# Mutating a minibinder against a Pseudomonas PilZ domain protein

The target is a PilZ domain-containing protein from Pseudomonas.

Target sequence: MDASNRRHTRYKVTEGSLAAQRMRKGGLLGMLQGWSECRISDLSIAGALVLTQKRHGPGDKIILELTTRDGNSLLFLGKVVNISSEHRLGGYRLGVALGEASTGSAEYEFLHGLASLYQTAI

Starting binder: MKTLRREFEIPGDDGLVIVEATLTRLEDGRYQLKLKVIDPDGNEKPQTPIIRKSKEDILSAVKVIFDSEAEEAEEESLEFVEAN

The two are predicted to dock like this:
């Protein structure tokens, strides 16, 4: 294993565990372009793998919104670190580095509770 | 209730973008941030309101939505939250 000390455990996000999943480009341009649907394949406290039909290059700032089943909306700032194509169905796979969530925030609690929410470590 | 209105030029475009952010304390004690975004052609772009339970959570959402480019919006949101 080339990442000899894996920085953070990743968990597979169970289909249907979130009421909604969407993303937008950060900043003013993102406000104009609006949200697009996405699928978060896995999460850690510092990263996400995001499936989307919208192309983003490395270095792009994005915002992820996750809505829990009980209706709580969570917002994460992220930066795209890699992109690859999904050849069979089209679209893109984005490796995203998540910005630090504020200690005590709902976002922080969600990320640090991943092991309790999802059982499949990757 | 606090409303901020800002106008932005888009590089390479002749129009202005208008952003109105309205921060409200709801009757149940939660905080709501509504955005109204009008593109250079005058068309309003749909925005989903953001609702949070605490002062800290709504301020964190303001920071994420506006990024560092909207420091004044953060300052005015803090003033509202501290007053309400």
């Amino acid at each position: 294993m080339d990442a000899s000390n894996r920085r953070h455990t990743r968990y597979k996000v169970t289909e249907g565990s979130l009421a909604a999943q969407r993303m937008r480009k950060g900043g003013l341009l993102g406000m104009l372009q609006g949200w697009s649907e996405c699928r978060i394949s896995d999460l850690s406290i510092a990263g996400a793998l995001v499936l989307t039909q919208k192309r983003h290059g490395p270095g792009d700032k994005i915002i992820l919104e996750l809505t829990t089943r009980d209706g709580n909306s969570l917002l994460f700032l992220g930066k795209v670190v890699n992109i690859s194509s999904e050849h069979r169905l089209g679209g893109y796979r984005l490796g995203v580095a998540l910005g630090e969530a504020s200690t005590g925030s709902a976002e922080y609690e969600f990320l640090h509770g991943l092991a309790s929410l999802y059982q499949t470590a990757i | 209730m606090k409303t901020l209105r800002r106008e932005f030029e888009i590089p390479g475009d002749d129009g202005l973008v208008i952003v109105e952010a309205t921060l409200t304390r709801l009757e149940d004690g939660r905080y709501q941030l509504k955005l109204k975004v009008i593109d250079p052609d005058g068309n309003e772009k749909p925005q989903t309101p953001i609702i949070r339970k605490s002062k800290e959570d709504i301020l964190s959402a303001v920071k994420v939505i506006f990024d560092s480019e909207a420091e004044e919006a953060e300052e005015e949101s803090l003033e509202f939250v501290e007053a309400n």

Every structure and every change in binding described here is a computed prediction, not a measurement.

Round 1. The binder's isoleucine 10 goes to tryptophan, arginine 52 to isoleucine and aspartate 67 to glutamate. Predicted affinity is lower than for the starting design, which remains the baseline. These sites lie in the first strand, the fourth strand and a loop. Neither design is placed reliably on the target, so contacts cannot explain the loss.

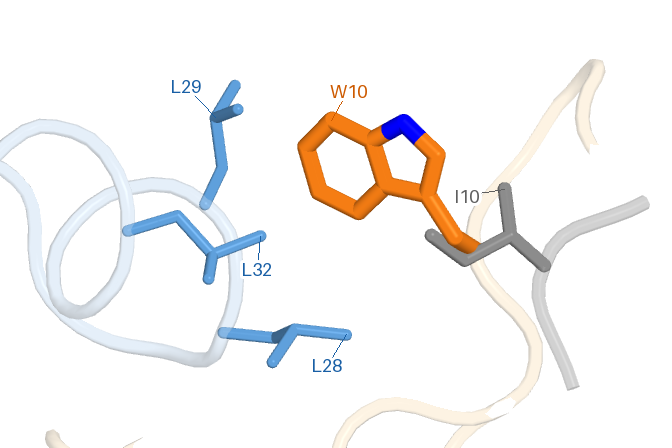
Isoleucine 10 to tryptophan near target Leu28, Leu29 and Leu32, with the binders overlaid, the old side chain gray, the new one orange and target residues blue. Dashes in these pictures mark polar contacts in a single prediction; only those that persist from model to model count as bonds in the text.

Round 2. Mutating arginine 52 to leucine and serine 60 to glutamate gives a poorer predicted binder. The fourth strand loses a positive charge and the first helix gains a negative one, but the binding geometry stays uncertain.

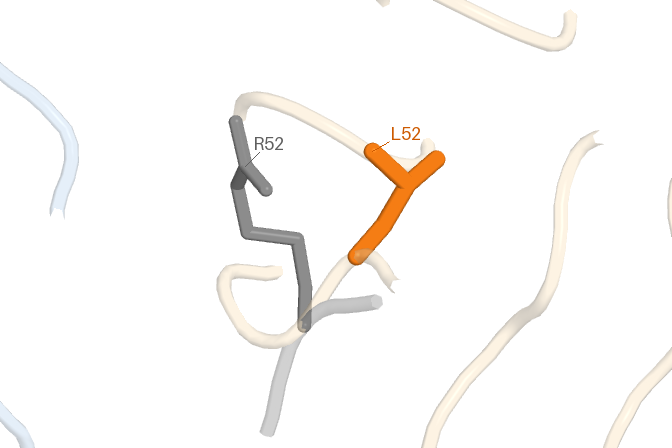
Arginine 52 to leucine in overlaid binders, with no target residue near enough to draw.

Round 3. With arginine 52 to tryptophan and phenylalanine 66 to alanine, the design is expected to be a weaker binder. An aromatic ring joins the fourth strand while another leaves the first helix. There is no dependable interface in which to judge either.

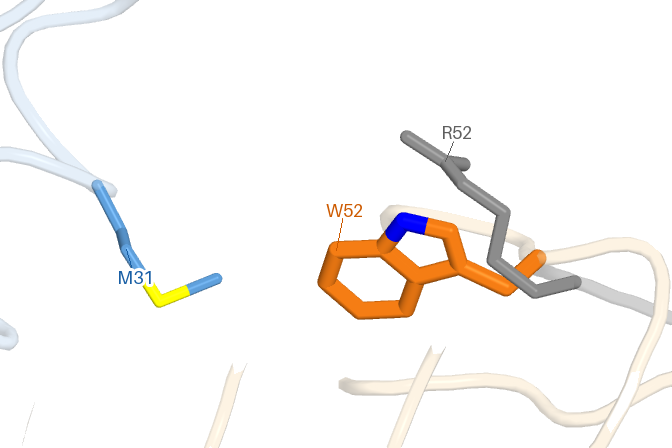
Arginine 52 to tryptophan near target Met31, with the binders overlaid.

Round 4. Arginine 52 changes to glutamine and isoleucine 65 to arginine, and predicted affinity drops. In effect, a positive charge moves from the strand to a formerly hydrophobic helix position, though what it meets on the target is unresolved.

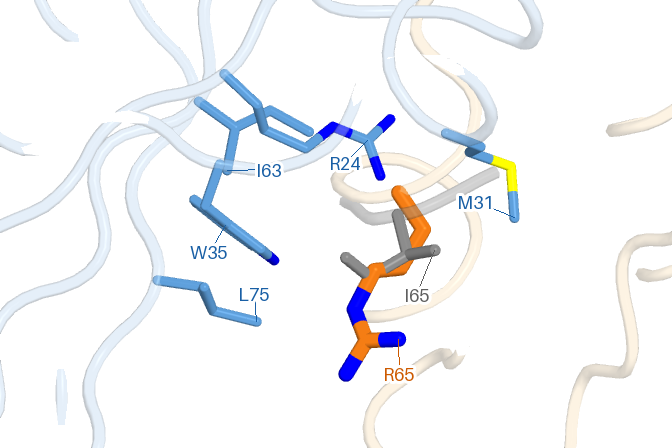
Isoleucine 65 to arginine among target Arg24, Met31, Trp35, Ile63 and Leu75.

Round 5. Valine 37 to serine and glutamate 56 to phenylalanine together make a poorer predicted binder. Serine generally favors strands less than valine does, so the third strand may suffer, but that is only an inference.

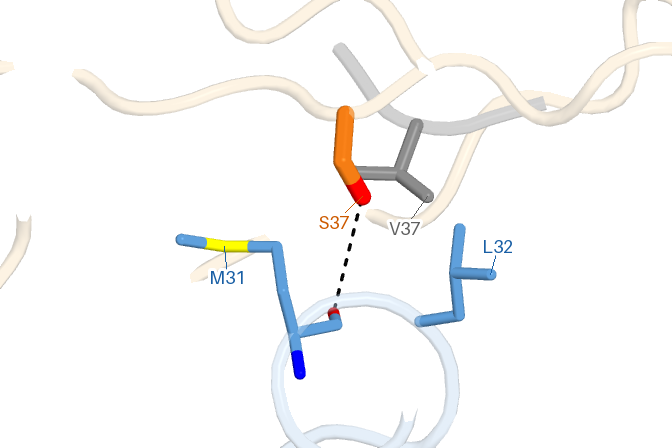
Valine 37 to serine beside target Met31 and Leu32.

Round 6. In the first strand, lysine 2 goes to leucine and phenylalanine 8 to leucine. Predicted affinity is about the same. Losing a charge and an aromatic ring leaves the binder's placement unsettled, and neither mutation is kept.

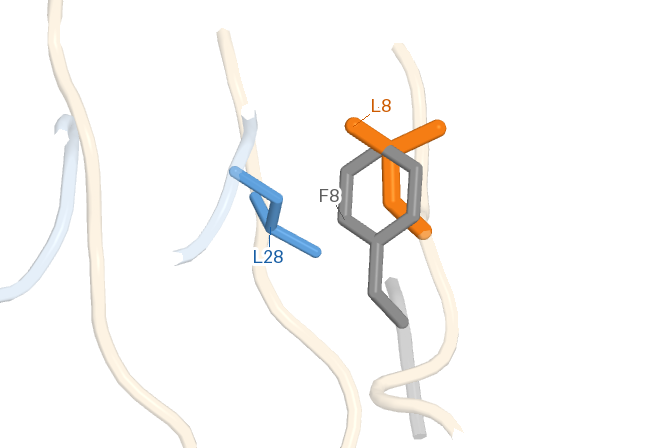
Phenylalanine 8 to leucine beside target Leu28.

Round 7. The mutations are arginine 52 to phenylalanine, aspartate 57 to valine and isoleucine 65 to valine, and the result is expected to bind more weakly. Two charged positions become hydrophobic and a helix side chain shortens, without a clear binding mode emerging.

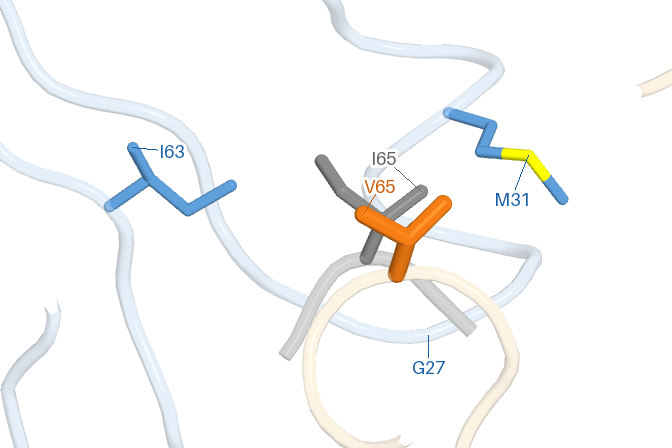
Isoleucine 65 to valine in overlaid binders, near target Gly27, Met31 and Ile63.

Round 8. Combining threonine 48 to tryptophan, arginine 52 to valine and glutamate 56 to tyrosine lowers predicted affinity. The fourth strand and first helix gain nonpolar surface, but such surface helps only where it fits a partner, and no convincing fit appears.

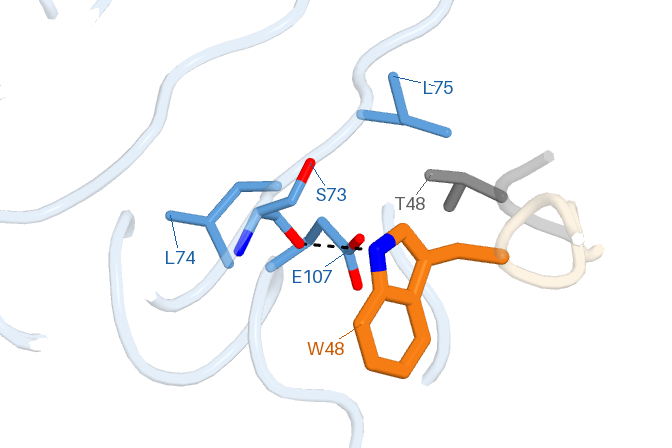
Threonine 48 to tryptophan in overlaid binders, near target Ser73, Leu74, Leu75 and Glu107.

Round 9. Arginine 52 to methionine and lysine 53 to isoleucine yield a poorer predicted binder. Neighboring positive charges disappear where the fourth strand runs into a loop. The complex is too uncertain to show why this is costly.

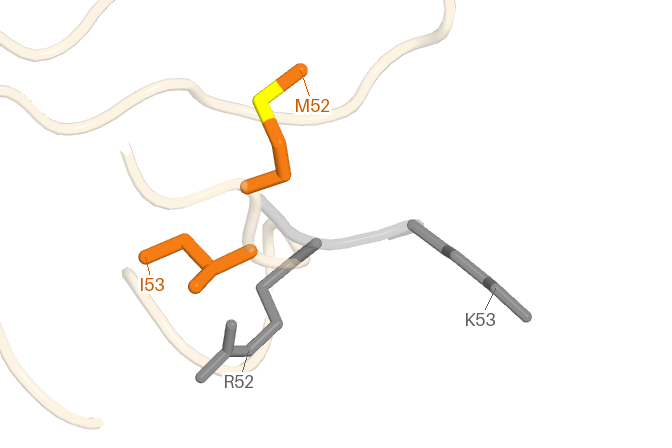
Arginine 52 to methionine and lysine 53 to isoleucine in overlaid binders, with no target residue within drawing range.

Round 10. Arginine 52 goes to histidine, isoleucine 65 to glutamine and phenylalanine 66 to valine. Predicted affinity is lower, and the starting design is still the baseline. No trustworthy contacts are available. Every replacement of binder Arg52 so far accompanies a loss, which suggests that it matters, although it has never changed alone.

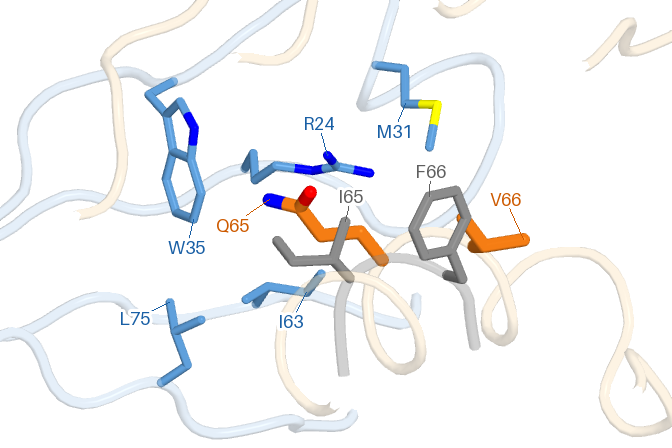
Isoleucine 65 to glutamine and phenylalanine 66 to valine, with target Arg24, Met31, Trp35, Ile63 and Leu75.

Round 11. The mutations are glutamine 47 to glutamate, isoleucine 50 to valine and aspartate 67 to serine. This design is expected to be a much stronger binder and becomes the baseline. It now has a well-defined place on the target, where the binder's loop residue Glu47 forms a salt bridge with target Arg24. Binder Val50, in the fourth strand, makes no stable contact, while Ser67 just brushes target Gly27 and Leu77. The new charge pair may help, as may removing an acid near a leucine, but the mutations cannot be credited separately.

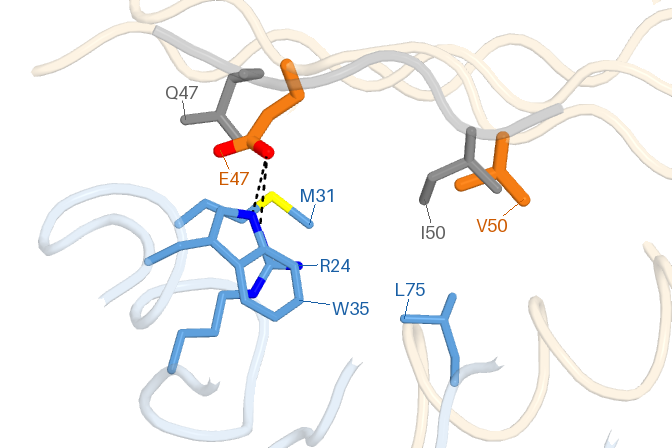
Glutamine 47 to glutamate and isoleucine 50 to valine, with target Arg24, Met31, Trp35 and Leu75.

Round 12. With arginine 52 to aspartate, serine 68 to glycine and alanine 83 to glutamate, predicted affinity is far lower. In the baseline, binder Arg52 rests against target Ser73 and hydrogen-bonds to its backbone, whereas the short, acidic aspartate does neither. Glycine gives up the hydrogen bond from Ser68 to target Lys61, and position 83, in the second helix, has no lasting contact in either form. The binder's Glu47 also loses its salt bridge, and its Val19 parts from target Leu28, so the disturbance extends beyond the mutated sites.

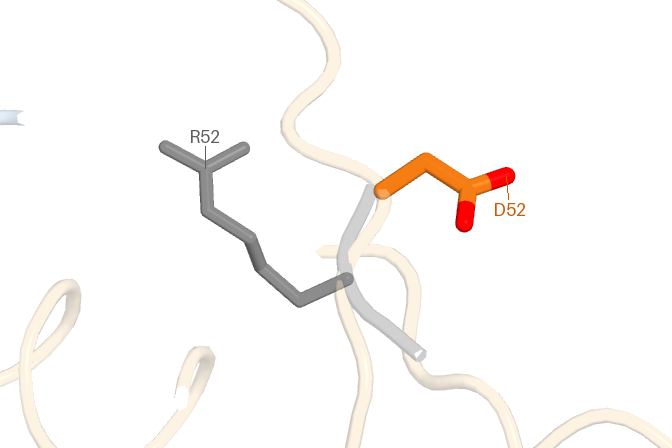
Arginine 52 to aspartate in overlaid binders, with no target residue close enough to show.

Round 13. Valine 17 to lysine, aspartate 57 to histidine and glutamate 69 to threonine give a much poorer predicted binder. Val17, in the binder's second strand, sits against target Leu29 and Leu32, but lysine keeps only Leu32. His57 trades a hydrogen bond to the target's Ala106 backbone for one to its Glu107, removing a close pairing of negative charges. Thr69 preserves the contacts with target Gly27 and the Leu28 backbone. The binder shifts, rearranging how its strands meet the target's leucines. A charge in that hydrophobic patch is the likeliest cause of the loss.

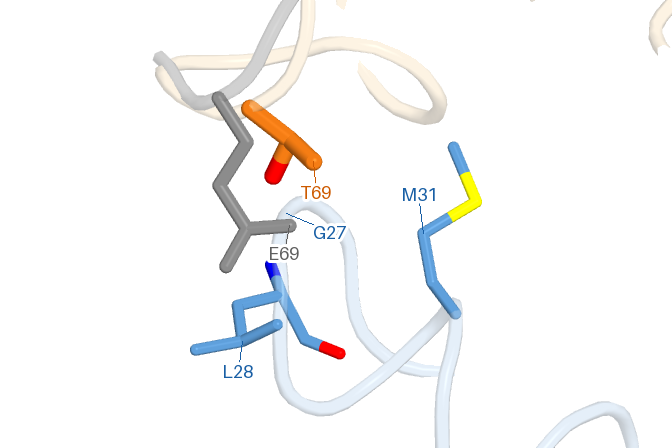
Glutamate 69 to threonine in overlaid binders, near target Gly27, Leu28 and Met31.

Round 14. Valine 37 changes to phenylalanine, glutamate 47 to glutamine and valine 64 to glycine, and predicted affinity falls sharply. The binder no longer has a reliable placement. In the baseline, its Val37 nestles against target Met31 and Leu32, and its Val64 against target Ile63, Leu75, Phe76 and Leu77. Phenylalanine may crowd the first patch, glycine leaves the second unfilled, and neutral glutamine cannot form a salt bridge with target Arg24. Any of these could contribute.

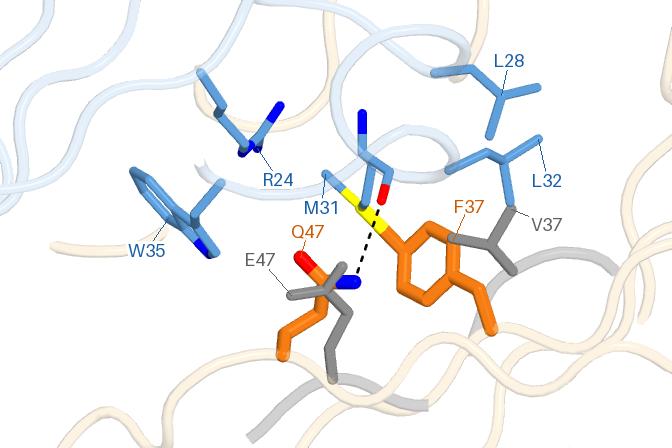
Glutamate 47 to glutamine and valine 37 to phenylalanine, with target Arg24, Leu28, Met31, Leu32 and Trp35.

Round 15. Serine 68 to glycine and serine 77 to leucine produce a better predicted binder, and both enter the baseline. The contacts do not explain the gain. Gly68 loses the hydrogen bond to target Lys61, binder Val19 leaves target Leu28, and the binder's new Leu77 makes no stable target contact. Glycine might ease the loop's geometry, or leucine might stabilize the second helix. Since Gly68 also appears in round 12, the loss there more plausibly comes from its companions, particularly Asp52.

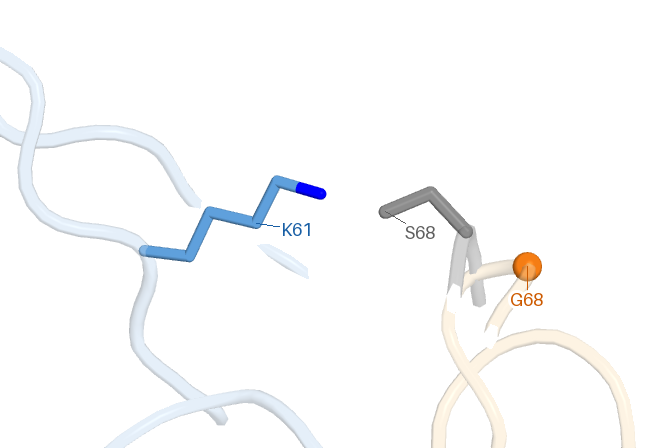
Serine 68 to glycine beside target Lys61.

Round 16. Carrying isoleucine 10 to phenylalanine, phenylalanine 66 to glutamate and alanine 70 to tyrosine, the design is expected to be a far weaker binder. All three original residues gather around target Leu28: Ile10 and Phe66 press against it, and Ala70 grazes it from a loop. Ile10 also meets target Leu29. After mutation the binding mode is uncertain, perhaps because two bulky rings and a charge spoil a snug hydrophobic fit.

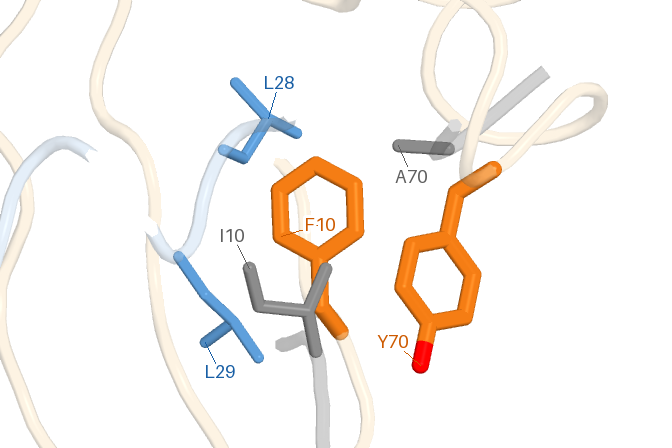
Isoleucine 10 to phenylalanine and alanine 70 to tyrosine, overlaid on the baseline pose near target Leu28 and Leu29.

Round 17. Proline 11 goes to asparagine and glutamate 56 to aspartate. Predicted affinity is essentially unchanged, so the baseline stands. Binder position 11 only skims target Leu29 with either residue, and Asp56 lies against target Gly104 as the longer glutamate does. Preserved contacts fit the similar outcome.

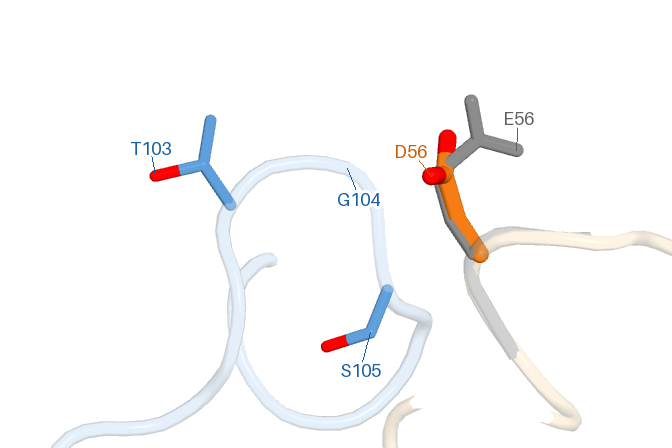
Glutamate 56 to aspartate beside target Thr103, Gly104 and Ser105.

Round 18. Leucine 35 to tryptophan, glutamate 56 to histidine and serine 60 to asparagine give a comparable predicted binder, and none is retained. In the third strand, Trp35 keeps target Met31 and also reaches Leu28. His56 stays against target Gly104 and adds a hydrogen bond to the Thr103 backbone. Asn60 keeps serine's hydrogen bond to target Glu107, adds others to Ser102 and the Leu75 backbone, and leans on Ser102 and Ser105. These extra contacts bring no clear gain, possibly because polar groups must give up bonds to water to make them.

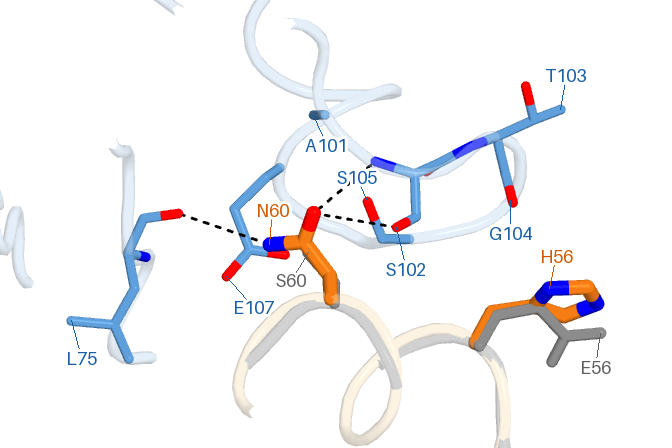
Serine 60 to asparagine and glutamate 56 to histidine, with target Leu75, Ala101 through Ser105, and Glu107.

Round 19. The mutations are proline 11 to isoleucine, valine 37 to lysine and aspartate 57 to asparagine, and predicted affinity is much lower. Lys37 loses valine's packing on target Met31 and scarcely reaches Leu32. Ile11 has no lasting contact, while Asn57 keeps the bond to the target's Ala106 backbone. Binder Val17, Glu56 and Val64 lose target Leu29, Gly104 and Leu75, respectively, although binder Ile65 and Glu69 gain packing on target Met31 and Leu28. As in round 13, a lysine facing the hydrophobic patch is the main suspect, but it is not tested alone.

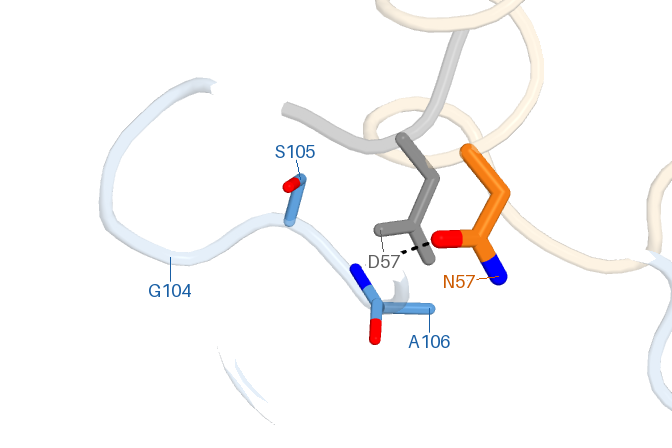
Aspartate 57 to asparagine beside target Gly104, Ser105 and Ala106.

The best design overall comes from round 15 and is expected to be a far stronger binder than the start. It carries glutamine 47 to glutamate, isoleucine 50 to valine, aspartate 67 to serine, serine 68 to glycine and serine 77 to leucine.

Final binder: MKTLRREFEIPGDDGLVIVEATLTRLEDGRYQLKLKVIDPDGNEKPETPVIRKSKEDILSAVKVIFSGEAEEAEEELLEFVEAN

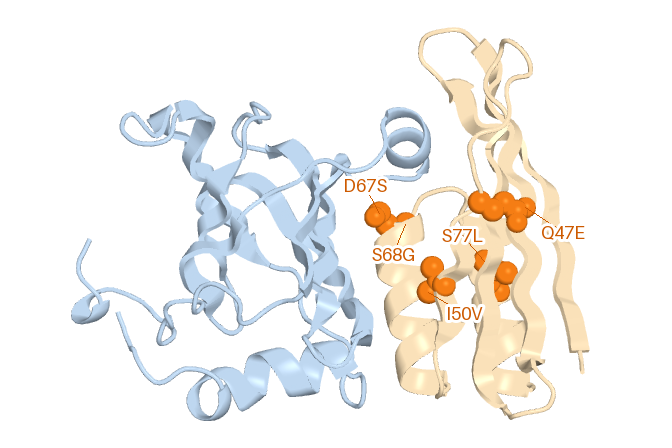
The whole final complex, with the target pale blue, the binder pale orange and side chains that differ from the start as orange spheres.

The predictions favor a binder that covers two hydrophobic patches. The target's helical Leu28, Leu29, Met31 and Leu32 are met by binder Phe8, Ile10, Val17, Leu35, Val37 and Phe66, with Lys45 also resting on Leu32. The target's strand residues Ile63, Leu75, Phe76 and Leu77 are met by binder Val64, helped by Ile65. Compact, branched nonpolar side chains appear to suit binder positions 10, 17, 37 and 64, while position 35 tolerates tryptophan.

Around these patches, the favored binder has Arg52 reaching the target's Ser73 backbone, Asp57 its Ala106 backbone, Glu69 its Leu28 backbone, and a small hydrogen-bond donor at 60 facing its Glu107. Binder position 56 accepts several polar residues. Glu47, Val50 and Ser67 are favored as a group, although the salt bridge to target Arg24 is not among the final design's firm contacts. The binder's Gly68 and Leu77 are likewise favored as a pair.

The predictions disfavor designs that replace binder Arg52, put charges at 17, 37 or 66, add aromatic bulk at 10 or 37, or remove the side chain at 64. Each of these cautions is inferred from mutations made in combination.